The binder covered a largely β-stranded surface of a DUF4156 domain-containing protein from Longimicrobium, taking in an exposed strand edge and the neighbouring loops.

Target sequence: MRALILAGSVLALAACTPTVESASFAAGMAPRPADAPIVIYQQNRPTCAFTEVGWVSGTKTLSATTPDEVLAAMRERARAMGGDAIVGLVSGGESLTVGNEVVQSSALFKGTVVRFNDPGCTT

Starting binder: GGPPYSLTLNPETAEEFAAIEREMDDAIAARARGEAPSPSSRFFEFSASFLRQARRAFLRHKRRKLAQ

Predicted starting complex, target first:
């Protein structure tokens, strides 16, 4: 009974969650706690000195997926990567122009994950 | 700087096309092995899934350009 419930729950959650892609620039960064704040910066940058940890992007899995759900999934990935903030967040994702052809990713958002150099610094 | 996660490629010669193709293939392969992206690569900020898509467009452009 419990094993069937767990298997069903896992499949349902995986089917409903946004898709997140990421890459870490360095190994061995300790994850942040699940409830740690992840501040998102679009045009502004943190005043804290920081180290770039990697990048993260998120894509809707269903038409009903909201942008806030995508951002929440990206924050979870940023914590797992050892980050404190996402900086340079843009709508859309990757773009490449080759001659006259433009290629764009299907990502809804992409940003850079950073870790603050001073543990007392929060912005 | 310019918009993040964006790149423009304007190769002219067969040699330039071949160099970029190798760089793209190397980046895709490194991602598949789980290696950290190289900061010296022009493809540093790009995912493997996007690079595979972009490679198809790159090869179309190569065929058009080098057939002239």
């Amino acid at each position: 009974m419990r094993a069937l419930i767990l298997a069903g729950s896992v499949l349902a959650l995986a089917a409903c969650t946004p898709t997140v892609e990421s890459a870490s620039f360095a190994a061995g960064m300790a994850p942040r706690p699940a409830d740690a704040p992840i501040v998102i910066y679009q045009q502004n940058r943190p005043t804290c000195a920081f180290t770039e940890v990697g990048w993260v992007s998120g894509t809707k899995t269903l038409s009903a997926t909201t942008p806030d759900e995508v951002l929440a999934a990206m924050r979870e990935r940023a914590r797992a990567m050892g980050g404190d903030a996402i900086v340079g967040l843009v709508s859309g994702g990757e773009s490449l122009t080759v001659g006259n052809e433009v290629v764009q990713s299907s990502a809804l958002f992409k940003g850079t994950v950073v870790r603050f150099n001073d543990p007392g610094c929060t912005t | 700087g310019g918009p993040p996660y964006s790149l423009t490629l304007n190769p002219e010669t067969a040699e330039e096309f071949a160099a970029i193709e190798r760089e793209m293939d190397d980046a895709i392969a490194a991602r598949a092995r789980g290696e950290a992206p190289s900061p010296s690569s022009r493809f540093f900020e790009f995912s493997a899934s996007f690079l595979r898509q972009a490679r198809r467009a790159f090869l179309r452009h190569k065929r058009r350009k080098l057939a002239q």

The binder's first strand paired with target residues Ser95 to Gly99, its second helix lay alongside, and the loop before that helix reached toward the target's Phe25 and Trp55. Every binding verdict here rests on computed assessments of predicted structures, with nothing measured. Replacements were always made in the binder, and the partners named for them belong to the target.

## Trial 1: Tyr5 and Glu45

Tyr5→Arg was paired with Glu45→Leu. The tyrosine had lain against the target's Val90, Glu94, Lys110 and Gly111 and hydrogen-bonded to Ser95 and Thr112, while the Glu45 backbone bonded to Lys110. Predicted binding was greatly reduced, and no reliable complex emerged. A flexible cation may fit poorly where a flat ring sat beside Lys110, though either replacement could have been responsible.

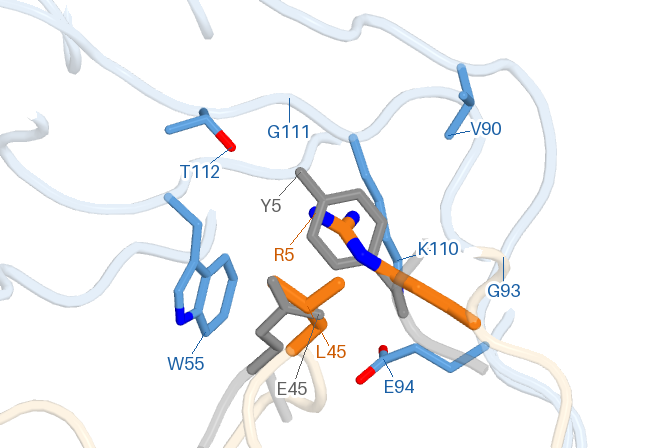
Tyr5→Arg and Glu45→Leu near target Val90, Lys110 and Thr112, with old side chains gray, new ones orange and target residues blue. Dashes in these pictures mark polar contacts in a single prediction; only those that persist from model to model count as bonds in the text.

## Trial 2: Glu35 and Phe44

In Glu35→Leu and Phe44→Arg, only the phenylalanine had a steady partner, the target's Phe25. The pair was expected to enhance affinity and became the parent sequence. Arg44 still touched Phe25 and added a backbone hydrogen bond to Trp55, while binder Leu9 gained Val98. Leu35 made no lasting contact, so arginine seemed the likelier contributor, perhaps favored by the target's nearby acidic Glu52.

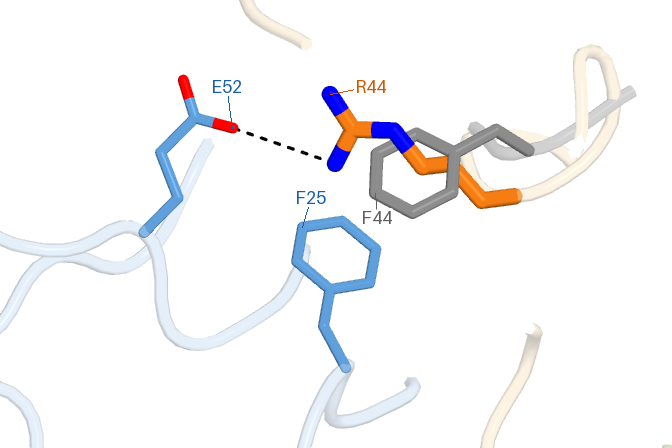
Phe44→Arg with target Phe25 and Glu52.

## Trial 3: Tyr5 and Ser47

Tyr5→Leu removed the ring beside the target's Val90, and Ser47→Arg enlarged a residue that touched Glu21 and Trp55 and hydrogen-bonded to Glu94. Together they were predicted to diminish binding severely. The binder could not be placed with confidence; lost aromatic packing and crowding at the serine site were both plausible causes.

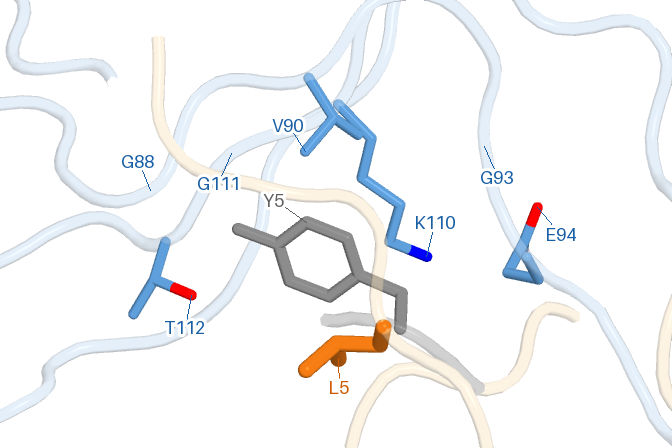
Tyr5→Leu, overlaid on the parent's pose, with target Val90, Lys110 and Thr112.

## Trial 4: Leu7 and His61

Leu7→Ala shortened a strand residue resting on the target's Leu96, and His61→Glu changed a helix residue touching Val98. Predicted binding was essentially unchanged, and the parent stayed. Ala7 kept the backbone hydrogen bonds to Ser95 and Thr97, suggesting that strand pairing mattered more than this side chain. Glu61 reached Val98 and Gly99, but binder Arg64 lost its salt bridge to Glu101.

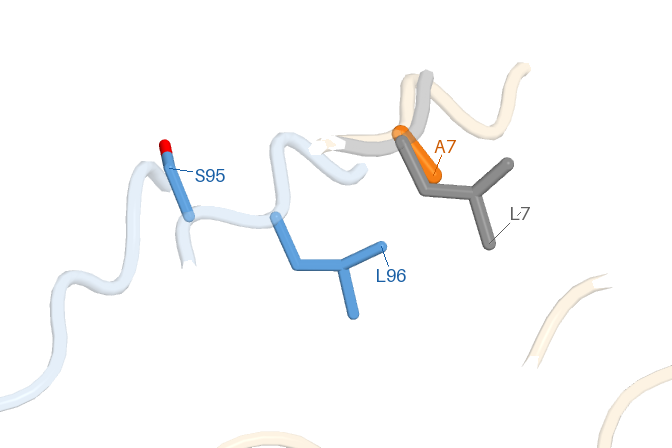
Leu7→Ala with target Ser95 and Leu96.

## Trial 5: Gly1 and Arg44

Gly1→Ser altered the free terminus, while Arg44→Leu replaced the side chain touching the target's Phe25. This variant was expected to reduce affinity. Leu44 retained the backbone bond to Trp55 but lost Phe25. With Ser1 still unengaged, arginine's reach or charge was probably what had been useful.

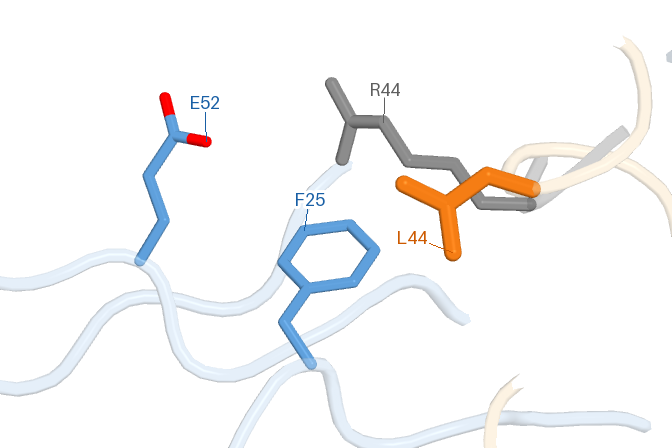
Arg44→Leu with target Phe25 and Glu52.

## Trial 6: Gly1 and Ser47

Gly1→Met, away from any steady contact, accompanied Ser47→Val at the binder's link to Glu21, Trp55 and Glu94. Predicted binding fell sharply, leaving no dependable model of the complex. Valine was the likelier cause, since it adds a branch and lacks the hydroxyl that can bond to the target's Glu94.

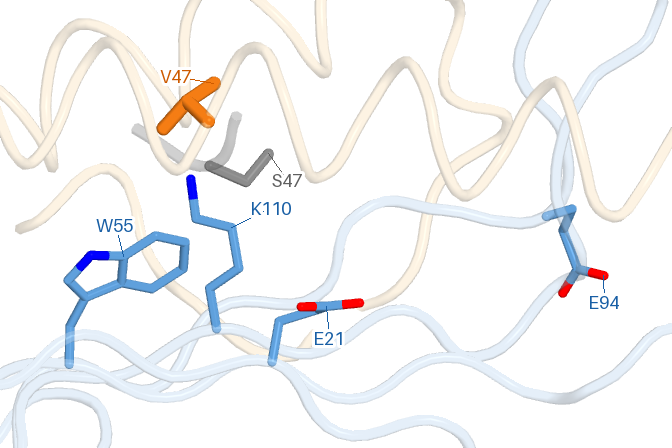
Ser47→Val with target Glu21, Trp55 and Glu94.

## Trial 7: Pro39, Phe46 and Ala54

This trial combined Pro39→Leu, Phe46→Tyr and Ala54→Leu. Pro39 had no regular partner, Phe46 lay against the target's Glu94, and Ala54 touched Leu96. The combination was expected to reduce affinity greatly, and its placement was uncertain. Extra bulk at either contact might have crowded the interface, but the three effects could not be separated.

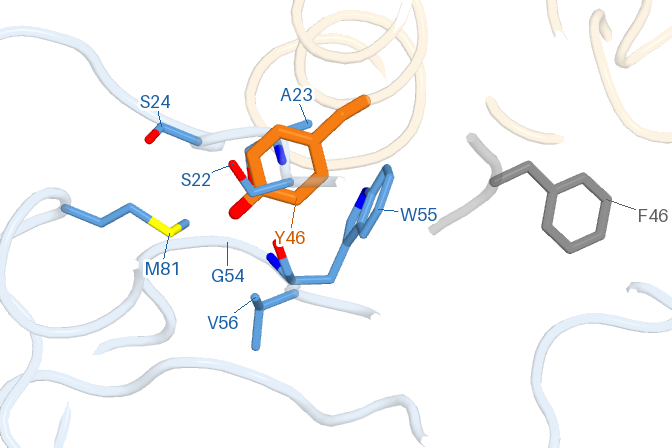
Phe46→Tyr, overlaid on the parent's pose, with target Ala23, Ser24 and Trp55.

## Trial 8: Glu45, Gln53 and His61

Glu45→Lys, Gln53→Arg and His61→Glu were made together. Glu45 had bonded through its backbone to the target's Lys110 while sitting near the like-charged Glu52; Gln53 had touched Val103, and His61 Val98. Predicted binding was improved, and all three entered the parent sequence.

Lys45 formed a salt bridge with Glu52, lay against Phe25 and Thr112, and hydrogen-bonded to Thr112. Binder Arg44 now paired with Glu52 too. Arg53 and Glu61 added hydrogen bonds to the backbones of Gln104 and Asn100, respectively, although Arg64 lost its bridge to Glu101. Turning repulsion into attraction at Glu52 was an appealing explanation, but it was not isolated.

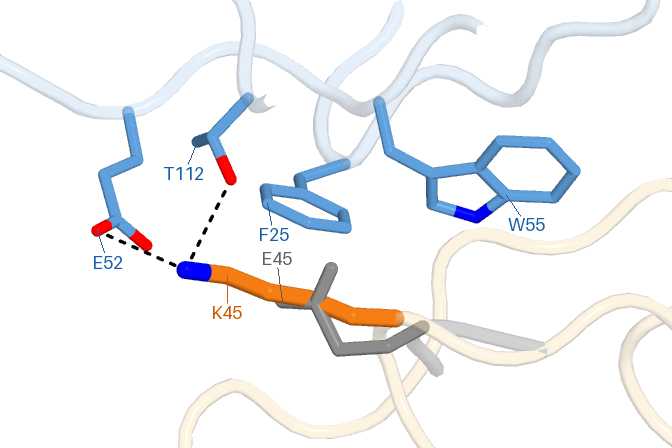
Glu45→Lys with target Phe25, Glu52 and Thr112.

## Trial 9: Lys45 and Arg64

Lys45→Glu reversed the charge facing the target's Glu52, and Arg64→Leu replaced a residue that only grazed Asn100. A large loss of affinity was predicted. Glu45 kept its backbone bond to Lys110 but gave up Phe25, Thr112 and the salt bridge, again setting acid against acid. Leu64 made no steady contact. As Arg64 had touched so little, the charge reversal probably dominated.

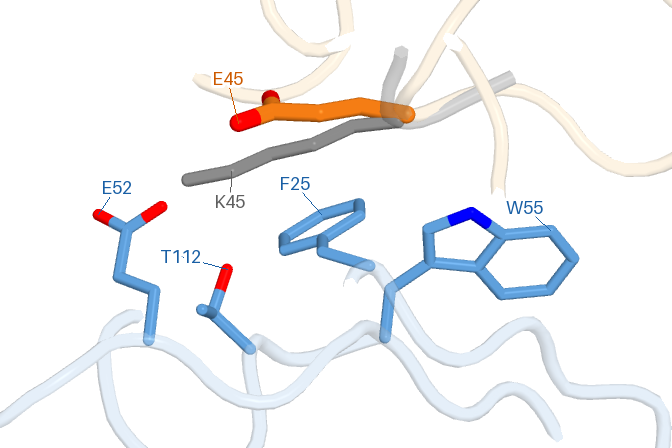
Lys45→Glu with target Phe25, Glu52 and Thr112.

## Trial 10: Tyr5, Pro37 and Phe58

Tyr5→Arg came with Pro37→Gln and Phe58→Leu. Tyr5 had occupied its site between the target's Val90, Lys110 and Thr112, Pro37 had touched Phe25, and Phe58 had met Val98. These were predicted to diminish binding drastically, with no credible docked arrangement. The result echoed the earlier Arg5 variant, although three packing contacts were disturbed at once.

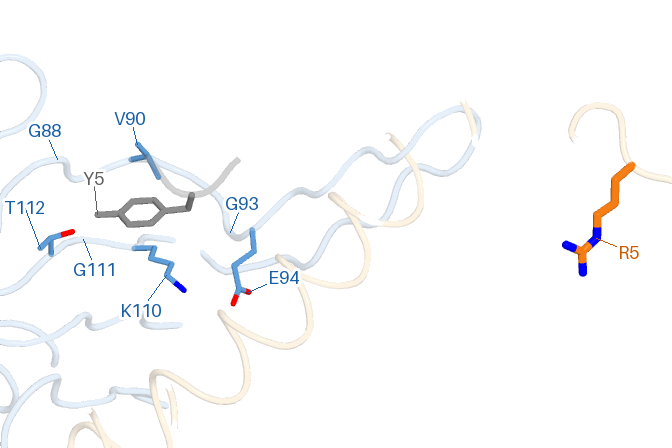
Tyr5→Arg, overlaid on the parent's pose, with target Val90, Lys110 and Thr112.

## Trial 11: Tyr5 and Arg44

Tyr5→Phe removed the hydroxyl from a residue hydrogen-bonded to the target's Gly88 and Thr112, and Arg44→Tyr replaced a salt-bridge partner of Glu52. Predicted binding was reduced. Phe5 kept the ring packing and the backbone bond to Ser95, but lost the bonds to Gly88 and Thr112. Tyr44 touched Phe25 yet could not offer Glu52 a charge. Either loss might have explained the decline.

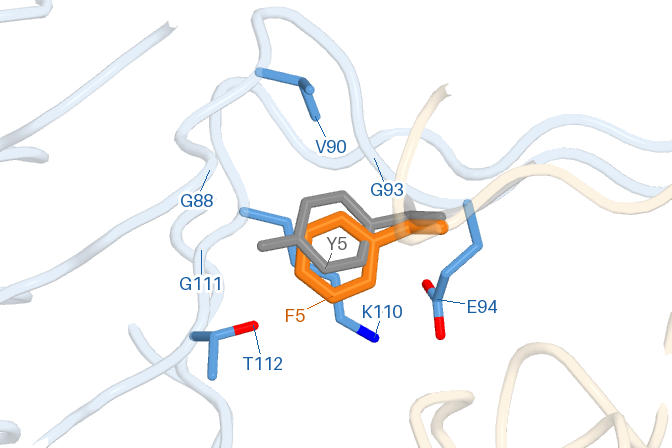
Tyr5→Phe with target Gly88, Val90 and Thr112.

## Trial 12: Tyr5 and Glu12

Here Tyr5→Phe, again at the Gly88 and Thr112 contact, was paired with Glu12→Gln, which had no steady partner. Expected affinity was about the same, so the parent was retained. Phe5 still lay against the target's Val90, Lys110 and Gly111, and Gln12 remained unengaged. The hydroxyl thus seemed dispensable, pointing to Arg44→Tyr as the main cost in the preceding trial.

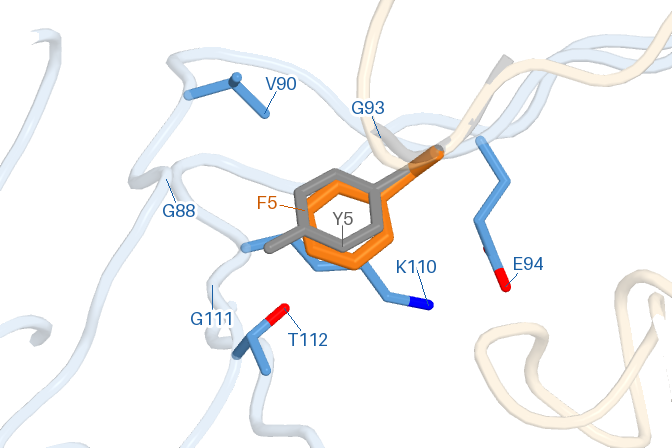
Tyr5→Phe with target Val90, Lys110 and Gly111.

## Trial 13: Phe50 and Glu61

Phe50→Trp enlarged a ring nestled among the target's Glu94 to Leu96 and Val103 to Ser105. Glu61→Ser shortened a residue touching Val98, Gly99 and Asn100. The pair was expected to reduce affinity sharply, and no trustworthy complex was obtained. The indole may have been too large, though losing Glu61's contacts could also have contributed.

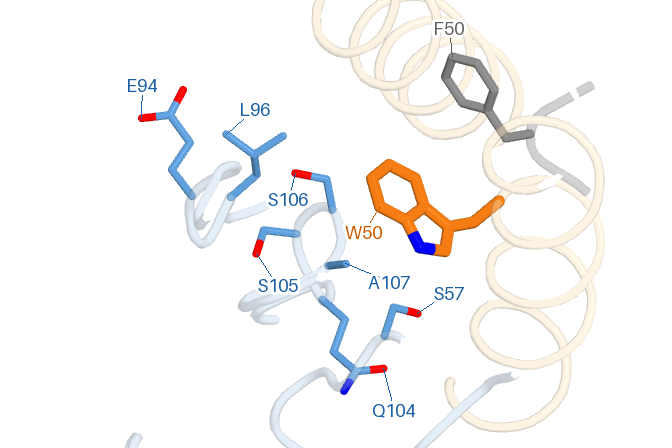
Phe50→Trp with target Glu94, Leu96 and Ser105.

## Trial 14: Tyr5, Leu7 and Ile28

Tyr5→Phe was combined with Leu7→Ala and Ile28→Leu. Tyr5 had its usual partners around the target's Val90 and Thr112, Leu7 made backbone bonds to Ser95 and Thr97, and Ile28 lay off the interface. Predicted binding held roughly level, and none was carried forward. Ring packing and strand pairing both survived, which probably explained the tolerance; Leu28 stayed clear of the target.

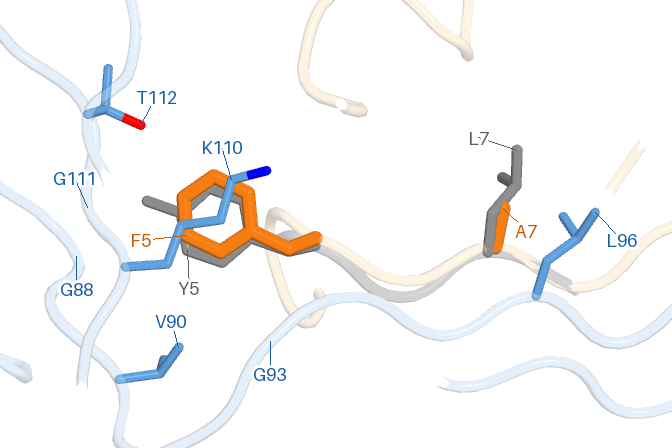
Tyr5→Phe and Leu7→Ala with target Val90, Leu96 and Lys110.

## Trial 15: Lys45 and Phe50

Lys45→Leu took the charge from Glu52's partner, while Phe50→Arg put one into the site lined by the target's Leu96 and Val103. The variant was predicted to diminish binding. Leu45 kept Phe25 and the Lys110 backbone bond but lost Glu52 and Thr112. Arg50 left Leu96 and Val103 and formed salt bridges with Glu21 and Glu94, which apparently did not make up for the losses.

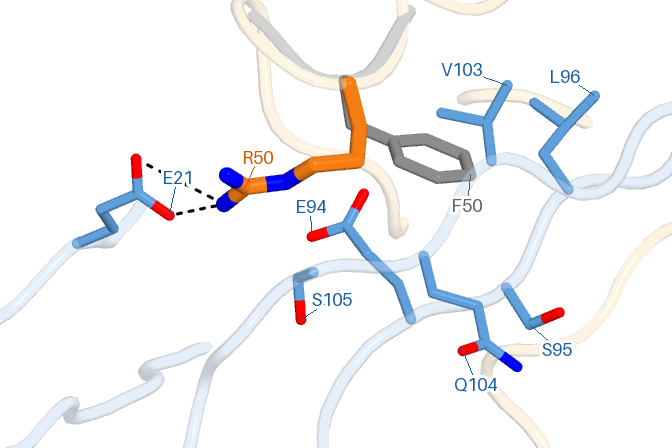
Phe50→Arg with target Glu21, Glu94 and Leu96.

## Trial 16: Phe46, Ser47 and Phe50

Phe46→Met, Ser47→Ala and Phe50→Trp changed three residues that all contacted the target's Glu94, with Ser47 also touching Trp55 and Phe50 reaching Leu96 and Val103. Predicted binding was far weaker, and the binder's position was unresolved. Both the missing serine hydroxyl and the bulky tryptophan recalled earlier losses, but neither could be singled out.

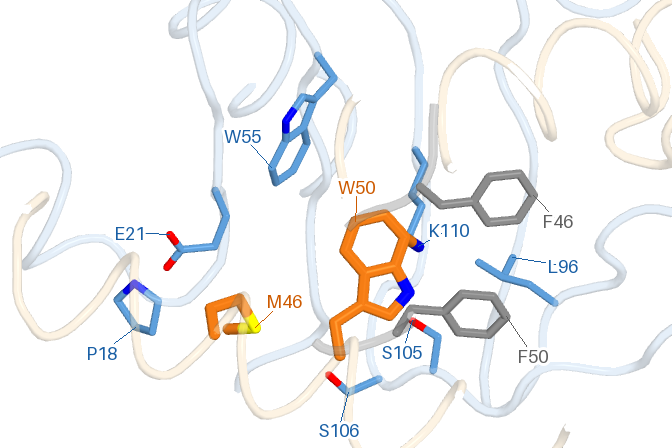
Phe50→Trp and Phe46→Met with target Trp55, Leu96 and Ser105.

## Trial 17: Pro37 and Phe50

Pro37→Phe altered a contact with the target's Phe25, and Phe50→Ala removed the ring between Leu96 and Val103. Predicted binding was about unchanged, leaving the parent in place. Phe37 lost Phe25 and Ala50 touched only Glu94, but binder Phe46 gained Leu96 and Ala57 gained Val98. This repacking may have compensated, suggesting that position 50 tolerated shrinking better than enlargement.

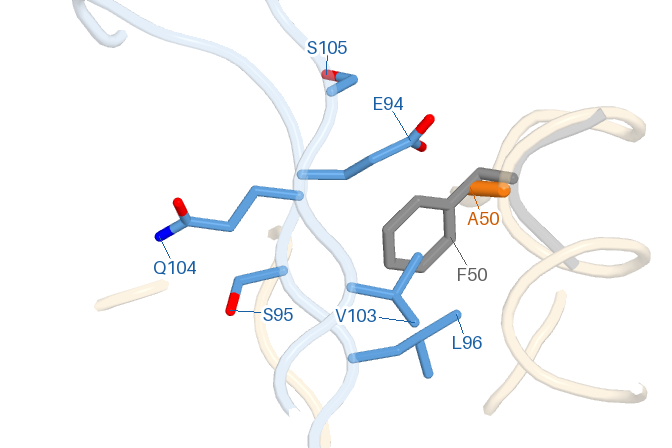
Phe50→Ala with target Glu94, Leu96 and Val103.

## Trial 18: Pro37 and Ser47

Pro37→Met, at the target's Phe25, accompanied Ser47→Val, at Trp55 and Glu94. Expected affinity dropped steeply, and no convincing complex formed in the model. Since Pro37 had been replaced without evident cost in the preceding trial, suspicion fell on the loss of the small, hydrogen-bonding serine.

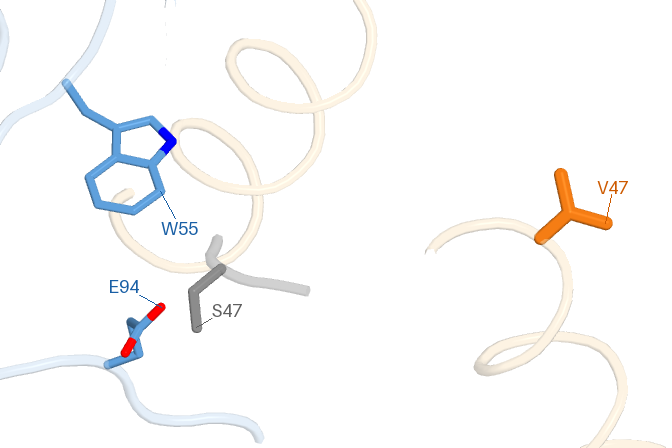
Ser47→Val, overlaid on the parent's pose, with target Trp55 and Glu94.

## What the target favored

The best design came from trial 8 and carried Glu35→Leu, Phe44→Arg, Glu45→Lys, Gln53→Arg and His61→Glu. Its interface was confidently modelled, and its predicted binding was greatly improved over the start.

Final binder: GGPPYSLTLNPETAEEFAAIEREMDDAIAARARGLAPSPSSRFRKFSASFLRRARRAFLREKRRKLAQ

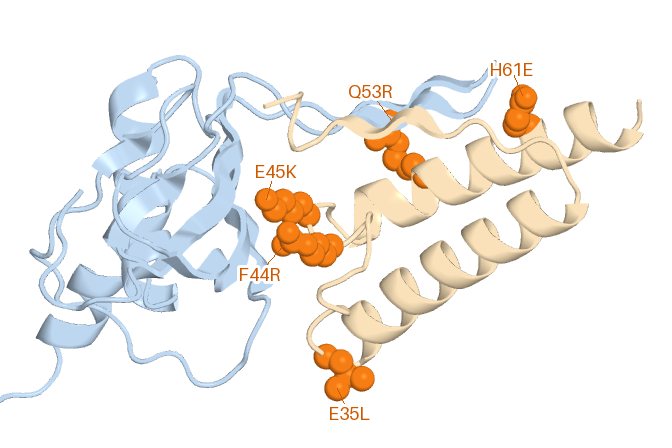
The final complex, with the target pale blue, the binder pale orange and side chains that differ from the start as orange spheres.

The predictions favored a binder whose backbone paired with the target's Ser95, Thr97 and Gly99 through positions 5, 7 and 9, with alanine sufficient at 7. Position 5 suited an aromatic ring against Val90 and Lys110, either tyrosine or phenylalanine. Positions 44 and 45 suited long, positively charged side chains near the target's Glu52 and Phe25. Serine was preferred at 47, where it bonded to Glu94: every variant lacking it fared far worse, though each carried other replacements.

Along the helix, phenylalanine or alanine served at 50, while Arg53 and Glu61 supplied hydrogen bonds to the target's backbone whose individual value remained uncertain. The combinations tested argued against arginine or leucine at 5, uncharged residues at 44, leucine or an acid at 45, any of the replacements tried at 47, and tryptophan at 50.